Q: The target is a DUF397 domain-containing protein from Nocardia: MAVYDVPASNGKKRENRFAFRHSGKVYSIPKTPYLSGKASKFIKDNQEDTSHANLTRGIIEIECPTAADAVWEMDDEQIVNIAEAWFEASGFSAGESEGSSDS

The starting antibody Fv, numbered sequentially along each chain, is: VH: QVQLQESGPGLVKPSETLSLTCTVSGFLDSFSYFSWIRQPPGKGLEWIGYINLSGKTRFHSPLKSRVTISVDTSKNQFSLKLSSVTAADTAVYYCAKVRRFFTSPGYLTNALDYWGQGTLVTVSS VL: DIQMTQSPSSLSASVGDRVTITCRASENIDDFLAWYQQKQGKAPKLLLYAADNLRDGVPSRFSGSGSGTDYTLTISSLQPEDFATYFCQHGDRYGFTFGQGTKLEIK

Folding the sequences together gives this model.
């Protein structure tokens, strides 16, 4: 019986991860295209009814369980700021331009 | 739960500036974006632009030179100004809240999840 | 700019009918698509997002499908309250583009 060996996830490569620091400790999660199946299912099940901050907390807990206490110590604005930085690092900016459109 | 309400003059003369305000109530965070959309009578929807609470904007390219969108966070109000109006600018004007949703495989798309009731602005001599 | 073309522009149907409305994008939009219902004299209401995700509170008779450039809204068994105009919309970080609309009328 031939067994297909699933390739290692590209989400484990350093260049495909996003890192943040809280209270002296560094945590990392995959950039958004490399989220796990558990995180993708969590998003699908919850993104309608969960605040942006709590959705982000849940994703971080799934992808980085050691960050669980940190994400609940932080307030919603801190979490949203982490989410914005994560989206930016993932190649998705929040769809804003700096200030006026008079570029 | 978010509620939006447009206000402003219903009649504007050609060549003048159309000016509208959207008042927003309900929970807002710094991540919130708000759009202006218009619909000429009997016609389709045209996106005008959006703004977030930090004042960052983006505009529909054909309108960009005539559009200003601004925010007053102390009043939870967003404004639209459209300069040099003509009869072609007659429309129902809506404000709406932008919501970001994950797609598969984890990219973000934007949609408009709460809309105001709309206000008709007529451009006429 | 991405252009969104809906088909048909209008259709007549009876209560109980299965209805499909299509939306074609000028280039691949990777499921960055939403569907809206607009009743006469009212603001649009978001029905589906990310091509096939149903908003909470929207009846399960509504569904979305498609990928790439071709997307479909289906109403499996038309109800009296479903007669409205339907819009598709592409939305990304650069902005929004709407289809021209499809008017669904009572036969």
């Amino acid at each position: 019986m031939a067994v297909y060996d699933v390739p290692a996830s590209n989400g484990k490569k350093r260049e495909n991860r996003f890192a943040f620091r809280h209270s002296g400790k560094v945590y990392s999660i995959p950039k958004t295209p490399y989220l796990s199946g558990k995180a993708s299912k969590f998003i699908k099940d919850n993104q309608e009814d969960t605040s942006h901050a709590n959705l982000t907390r849940g994703i971080i807990e799934i992808e980085c369980p050691t960050a669980a206490d940190a994400v609940w110590e932080m307030d919603d604005e801190q979490i949203v700021n982490i989410a914005e930085a994560w989206f930016e690092a993932s190649g998705f900016s929040a769809g804003e331009s700096e200030g006026s459109s008079d570029s | 739960q978010v509620q939006l309400q447009e206000s402003g003059p219903g009649l504007v003369k050609p060549s003048e500036t159309l000016s509208l305000t959207c008042t927003v109530s309900g929970f807002l965070d710094s991540f919130s974006y708000f759009s202006w959309i218009r619909q000429p009578p009997g016609k389709g929807l045209e996106w005008i632009g959006y703004i977030n609470l930090s004042g960052k904007t983006r505009f529909h390219s054909p309108l960009k030179s005539r559009v200003t969108i601004s925010v007053d966070t102390s009043k939870n109000q967003f404004s639209l100004k459209l300069s040099s109006v003509t009869a072609a600018d007659t429309a129902v004007y809506y404000c709406a809240k932008v919501r970001r949703f994950f797609t598969s495989p984890g990219y973000l798309t934007n949609a408009l999840d709460y809309w105001g009731q709309g206000t008709l602005v007529t451009v006429s001599s | 700019d991405i252009q969104m073309t809906q088909s048909p522009s209008s259709l007549s149907a009876s209560v109980g009918d299965r209805v499909t409305i299509t939306c074609r994008a000028s280039e691949n939009i990777d499921d960055f698509l939403a569907w809206y219902q607009q009743k006469q004299g009212k603001a649009p209401k978001l029905l589906l997002y990310a091509a096939d995700n149903l908003r909470d509170g929207v009846p399960s008779r509504f569904s979305g499908s498609g990928s790439g450039t071709d997307y479909t809204l289906t109403i499996s068994s038309l109800q009296p309250e479903d007669f409205a105009t339907y819009f598709c919309q592409h939305g990304d970080r650069y902005g929004f583009t709407f289809g021209q609309g499809t008017k669904l009328e009572i036969k």

Nothing here is measured: the structures are predictions, and the changes in binding come from a model that scores them.

What does heavy Y33N do in the first trial?

A: Heavy Y33, in CDR-H1, rests against target A94. With asparagine there, predicted affinity decreases. The variant has no reliable placement, but a small polar side chain probably covers the alanine's methyl group poorly.

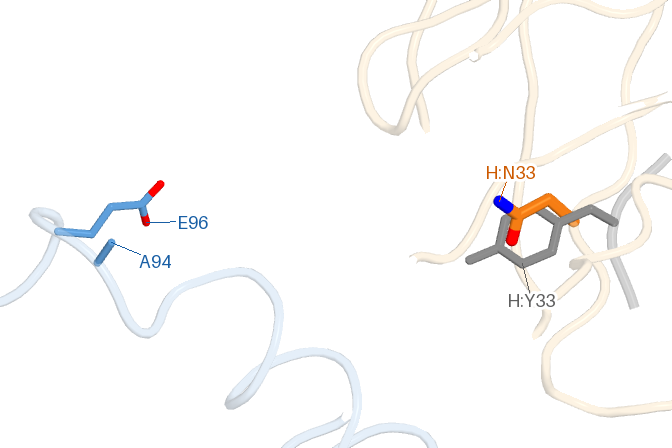
Heavy Y33N near target A94 and E96, with the old side chain gray, the new one orange and target residues blue. The close-ups each come from a single predicted structure, whose polar contacts are dashed; a bond that most other predictions lack is treated as absent in the text.

Q: What about light Y49R?

A: This framework tyrosine lies against target Q47 and E48. The mutation is expected to hurt, and the binding position becomes uncertain. Arginine could in principle pair with the glutamate, but the tyrosine's particular fit may matter more than charge.

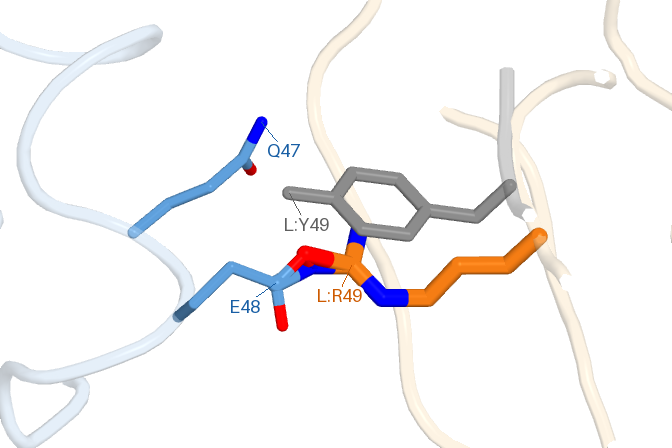
Light Y49R beside target Q47 and E48.

Q: And heavy R58T with heavy R100N?

A: Heavy R58, in CDR-H2, only grazes target E96 and S97. Heavy R100, in CDR-H3, forms a salt bridge with target E84 and touches A94. The pair is inferior by the score, with no dependable structure. Losing the salt bridge is the likelier cause, though neither mutation is tested alone.

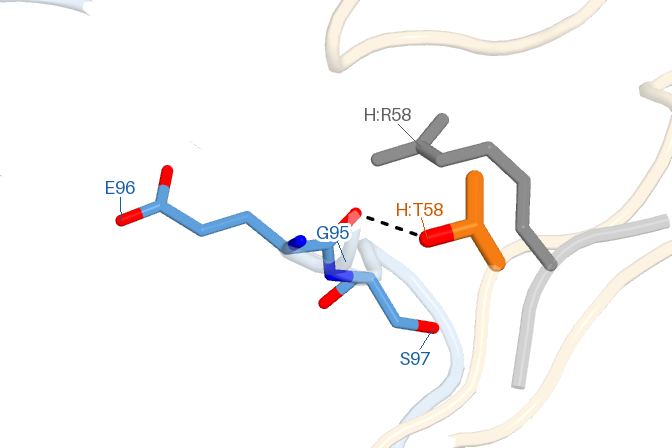
Heavy R58T with target G95, E96 and S97.

Q: How do heavy F31I, G106A and L108A fare together?

A: Heavy F31 sits on target V80 and E84 in a helix. In CDR-H3, the G106 backbone hydrogen-bonds to target T32, and L108 nestles against target F87 and F92. The modelled interaction gets weaker, and the new contacts are unresolved. Two hydrophobic side chains shrink and a flexible glycine disappears, any of which could be responsible.

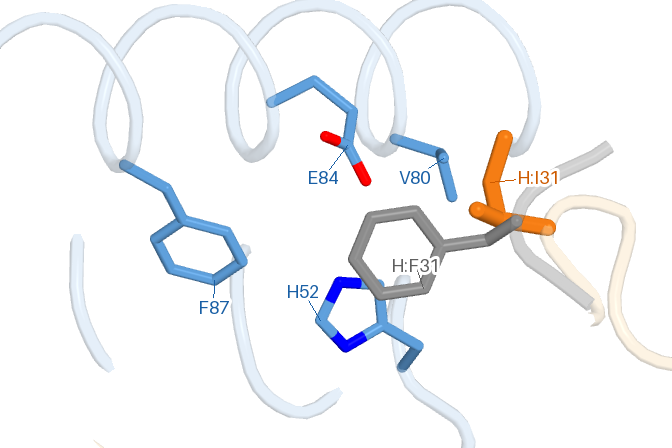
Heavy F31I near target H52, V80, E84 and F87, with the variant laid onto the parent's pose.

Q: Next come heavy F59M, heavy R99L and light Y49T.

A: Heavy F59 has no lasting target contact, heavy R99 hydrogen-bonds to the backbone of target Q47, and light Y49 leans on target Q47 and E48. The combination is predicted to destabilize the complex. No clear arrangement emerges, but leucine's side chain cannot donate that hydrogen bond and threonine offers less surface, so the hold on this loop may suffer twice.

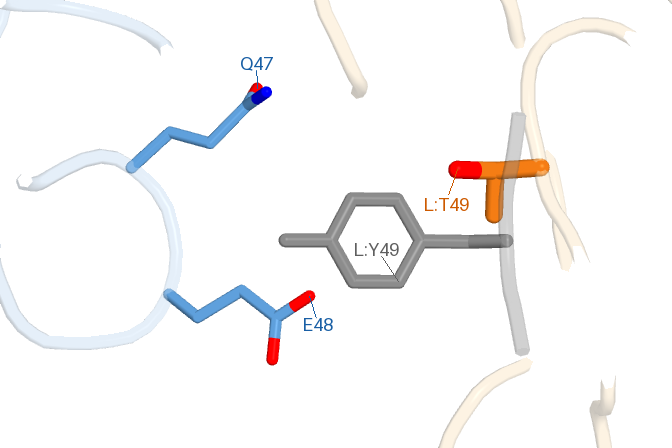
Light Y49T next to target Q47 and E48.

Q: What happens with light R93Q?

A: Light R93, in CDR-L3, just brushes target S93 and G95. Predicted affinity increases, and this variant becomes the parent. The glutamine hydrogen-bonds to the backbone of target G91 and lies against S93. Elsewhere, heavy S30 gains a hydrogen bond to target E77, and heavy R100 comes against target F87. Engaging the loop's backbone may help the whole antibody settle.

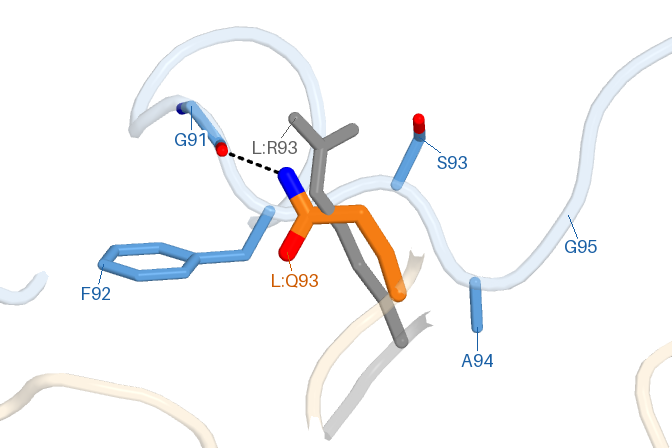
Light R93Q along target G91, F92, S93, A94 and G95.

Q: From that parent, what about heavy R100W with heavy N110D?

A: Heavy R100 now has both its bridge to target E84 and its contact with F87, while heavy N110, also in CDR-H3, has no consistent partner. The modelled interaction gets much weaker, leaving no trustworthy pose. Suspicion falls on the lost charge pair, but this trial cannot separate the mutations.

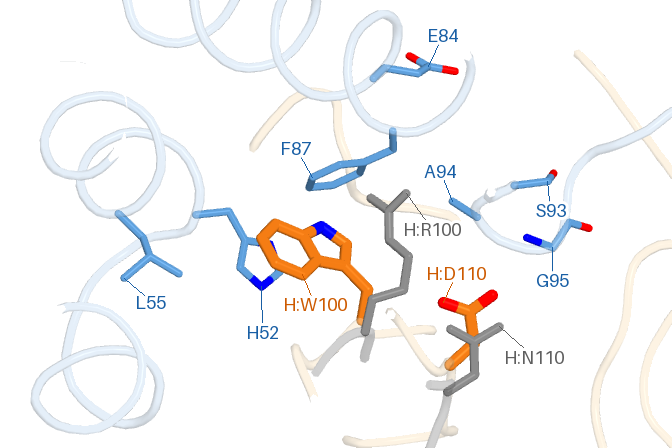
Heavy R100W and N110D amid target H52, L55, E84, F87, S93, A94 and G95.

Q: And heavy R100W alone?

A: It removes the same contacts with target E84 and F87, and is far inferior by the score. This mutation is therefore enough for a large loss. The placement is uncertain, but tryptophan cannot balance the glutamate's charge and may be too bulky for space that suits a slender arginine.

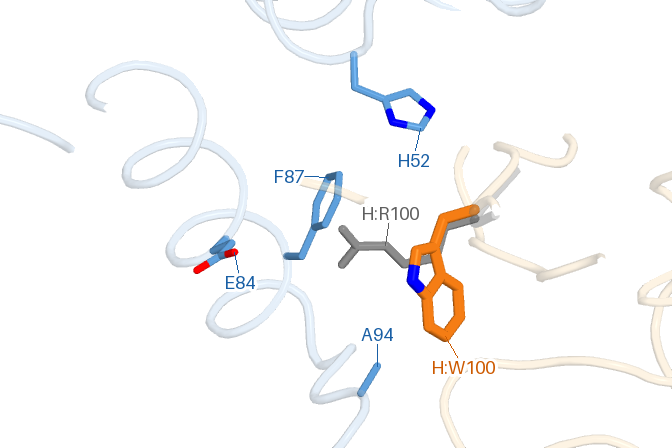
Heavy R100W facing target H52, E84, F87 and A94.

Q: What of heavy N110D with light Q93R?

A: Heavy N110 makes no stable target contact, while light Q93 bonds to the target G91 backbone and touches S93. Predicted affinity decreases. The aspartate finds no partner either. The restored arginine keeps the hydrogen bond, rests on target G91 and forms a salt bridge with E96, but heavy S30 loses its bond to target E77, and heavy R100 its bridge to E84. Those distant losses may outweigh the local gain.

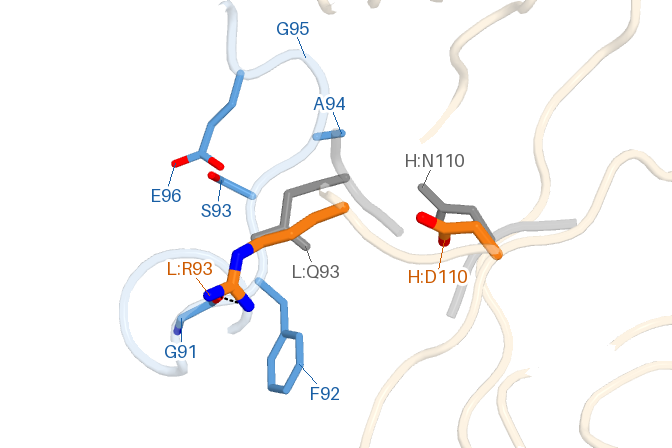
Light Q93R and heavy N110D with target G91, F92, S93, A94, G95 and E96.

Q: How does heavy Y33I with heavy P105T compare?

A: Heavy Y33 covers target A94, and heavy P105, in CDR-H3, skims target T32 and P33. The pair is predicted to stabilize the complex and is carried forward. Isoleucine keeps the alanine contact, threonine stays peripheral, and heavy T57 gains a backbone-to-backbone hydrogen bond with target E96. Given the asparagine result, position 33 seems to need nonpolar surface but not necessarily a ring. Neither mutation can take sole credit.

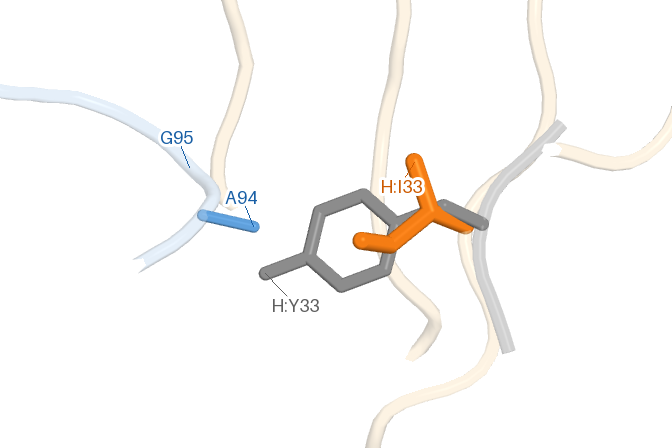
Heavy Y33I by target A94 and G95.

Q: Now take heavy R100W, heavy Y107E and light Q93R.

A: Heavy R100 holds target E84 and F87, and heavy Y107 lies on target P33 and F92. Light Q93 bonds to the target G91 backbone and touches F92 and S93. The set is expected to hurt badly, and its geometry is unsettled. The tryptophan could account for that, although a glutamate also looks ill-suited to proline and phenylalanine neighbours.

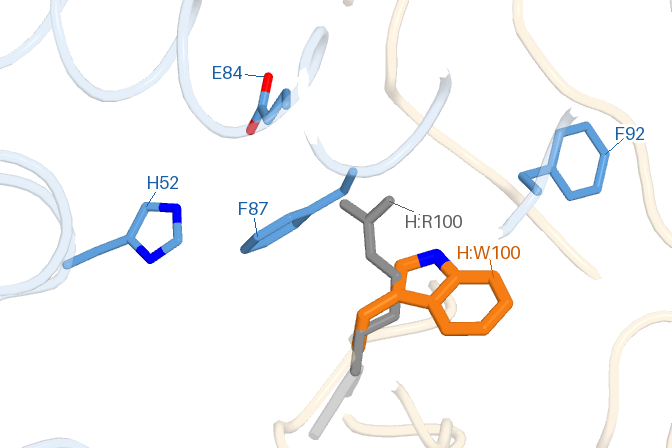
Heavy R100W near target H52, E84, F87 and F92.

Q: What about heavy R100W, heavy T105R and light R55E?

A: Heavy R100 pairs with target E84, heavy T105 grazes target T32 and P33, and light R55, in CDR-L2, forms a salt bridge with target E48. Predicted affinity decreases sharply, with no credible pose. Both salt-bridging arginines are gone, and the new glutamate would probably repel target E48.

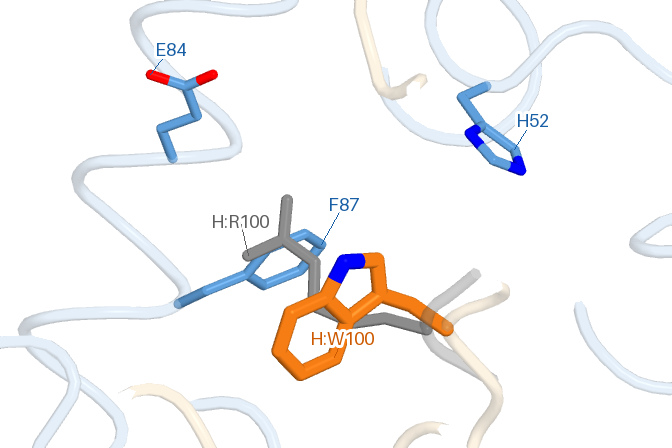
Heavy R100W alongside target H52, E84 and F87.

Q: And heavy R100W by itself on this parent?

A: The arginine still engages target E84 and F87. Replacing it is predicted to destabilize the complex severely, again without a reliable structure. The same result on two parents suggests that the need for arginine survives changes nearby.

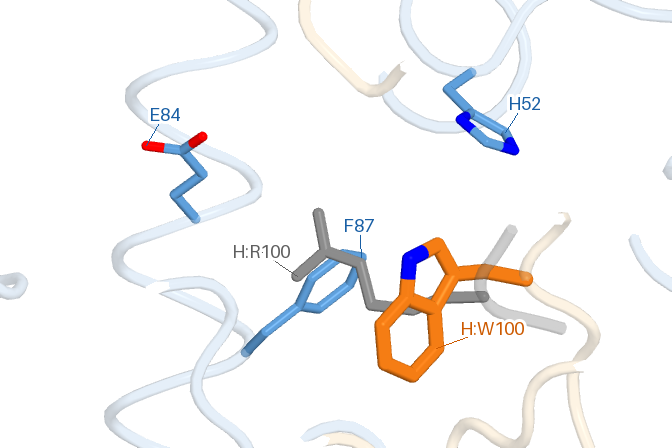
Heavy R100W with target H52, E84 and F87.

Q: What do heavy K56Y, heavy R100Y and light Y49W do?

A: Heavy K56, in CDR-H2, lies along target G95 and E96, and heavy R100 meets target E84 and F87. Light Y49 touches target Q47 and E48, here also hydrogen-bonding to the latter. The modelled interaction gets far weaker, and the contacts cannot be assigned. Two positive charges vanish beside glutamates and tryptophan lacks tyrosine's hydroxyl, so the blame may be shared.

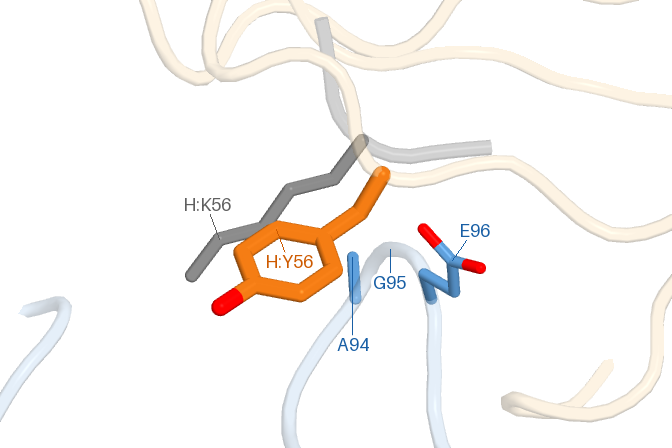
Heavy K56Y near target A94, G95 and E96, with the variant laid onto the parent's pose.

Q: And heavy L108I, light F32M and light Q93R?

A: Heavy L108 sits against target F87 and F92, and light F32, in CDR-L1, hardly reaches target F92. Light Q93 bonds to the target G91 backbone and contacts F92 and S93. This variant is superior by the score and becomes the parent.

Isoleucine keeps both phenylalanine contacts, methionine has no persistent one, and arginine retains the hydrogen bond while lying along target G91, F92 and S93. Heavy F102 gains contact with target L55, while heavy T57 loses its bond to target E96 and light Y49 its packing against target E48. Better hydrophobic seating may explain the gain, but the contacts single out no mutation. The value of arginine at light 93 apparently depends on its surroundings.

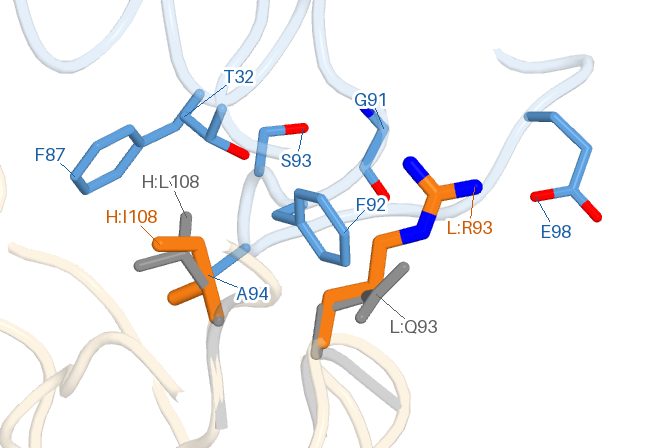
Light Q93R and heavy L108I among target T32, F87, G91, F92, S93, A94 and E98.

Q: Which design is best overall?

A: That last one, which is far superior to the start by the score and has a confidently predicted interface. It carries heavy Y33I, P105T and L108I plus light F32M, with light 93 back to arginine: VH: QVQLQESGPGLVKPSETLSLTCTVSGFLDSFSIFSWIRQPPGKGLEWIGYINLSGKTRFHSPLKSRVTISVDTSKNQFSLKLSSVTAADTAVYYCAKVRRFFTSTGYITNALDYWGQGTLVTVSS VL: DIQMTQSPSSLSASVGDRVTITCRASENIDDMLAWYQQKQGKAPKLLLYAADNLRDGVPSRFSGSGSGTDYTLTISSLQPEDFATYFCQHGDRYGFTFGQGTKLEIK

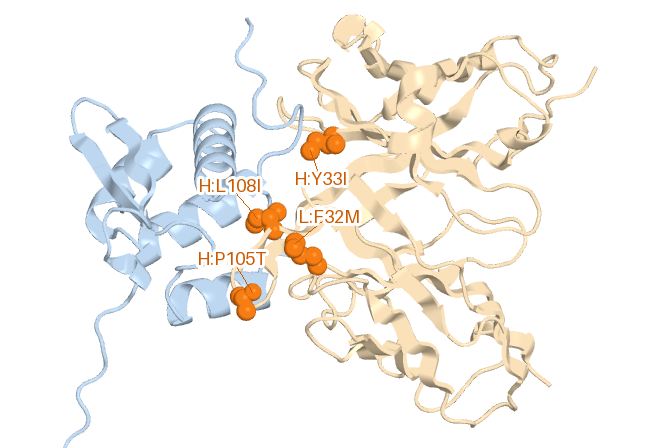
The whole final complex, with the target pale blue, the binder pale orange and side chains that differ from the start as orange spheres.

Q: What does this target want from a binder?

A: The predictions most clearly favor arginine at heavy 100, pairing with target E84 and resting on F87. Hydrophobic side chains surround it: heavy F102 against target I43, L55, I59, W86 and F87, leucine or isoleucine at heavy 108 against target F87 and F92, heavy Y107 on target P33 and F92, and heavy F31 on the helix at target V80. Heavy F102 is never mutated, so its role rests on contacts alone.

At the edges, the predictions favor light Y49, light R55 and heavy R99 holding target Q47 and E48, a nonpolar side chain at heavy 33, and glutamine or arginine at light 93 donating a hydrogen bond to the target G91 backbone. They disfavor tryptophan at heavy 100, asparagine at heavy 33 and arginine at light 49. With less certainty, since those mutations come in groups, they also argue against shrinking the hydrophobic contacts or removing the positive charges that face the target's glutamates.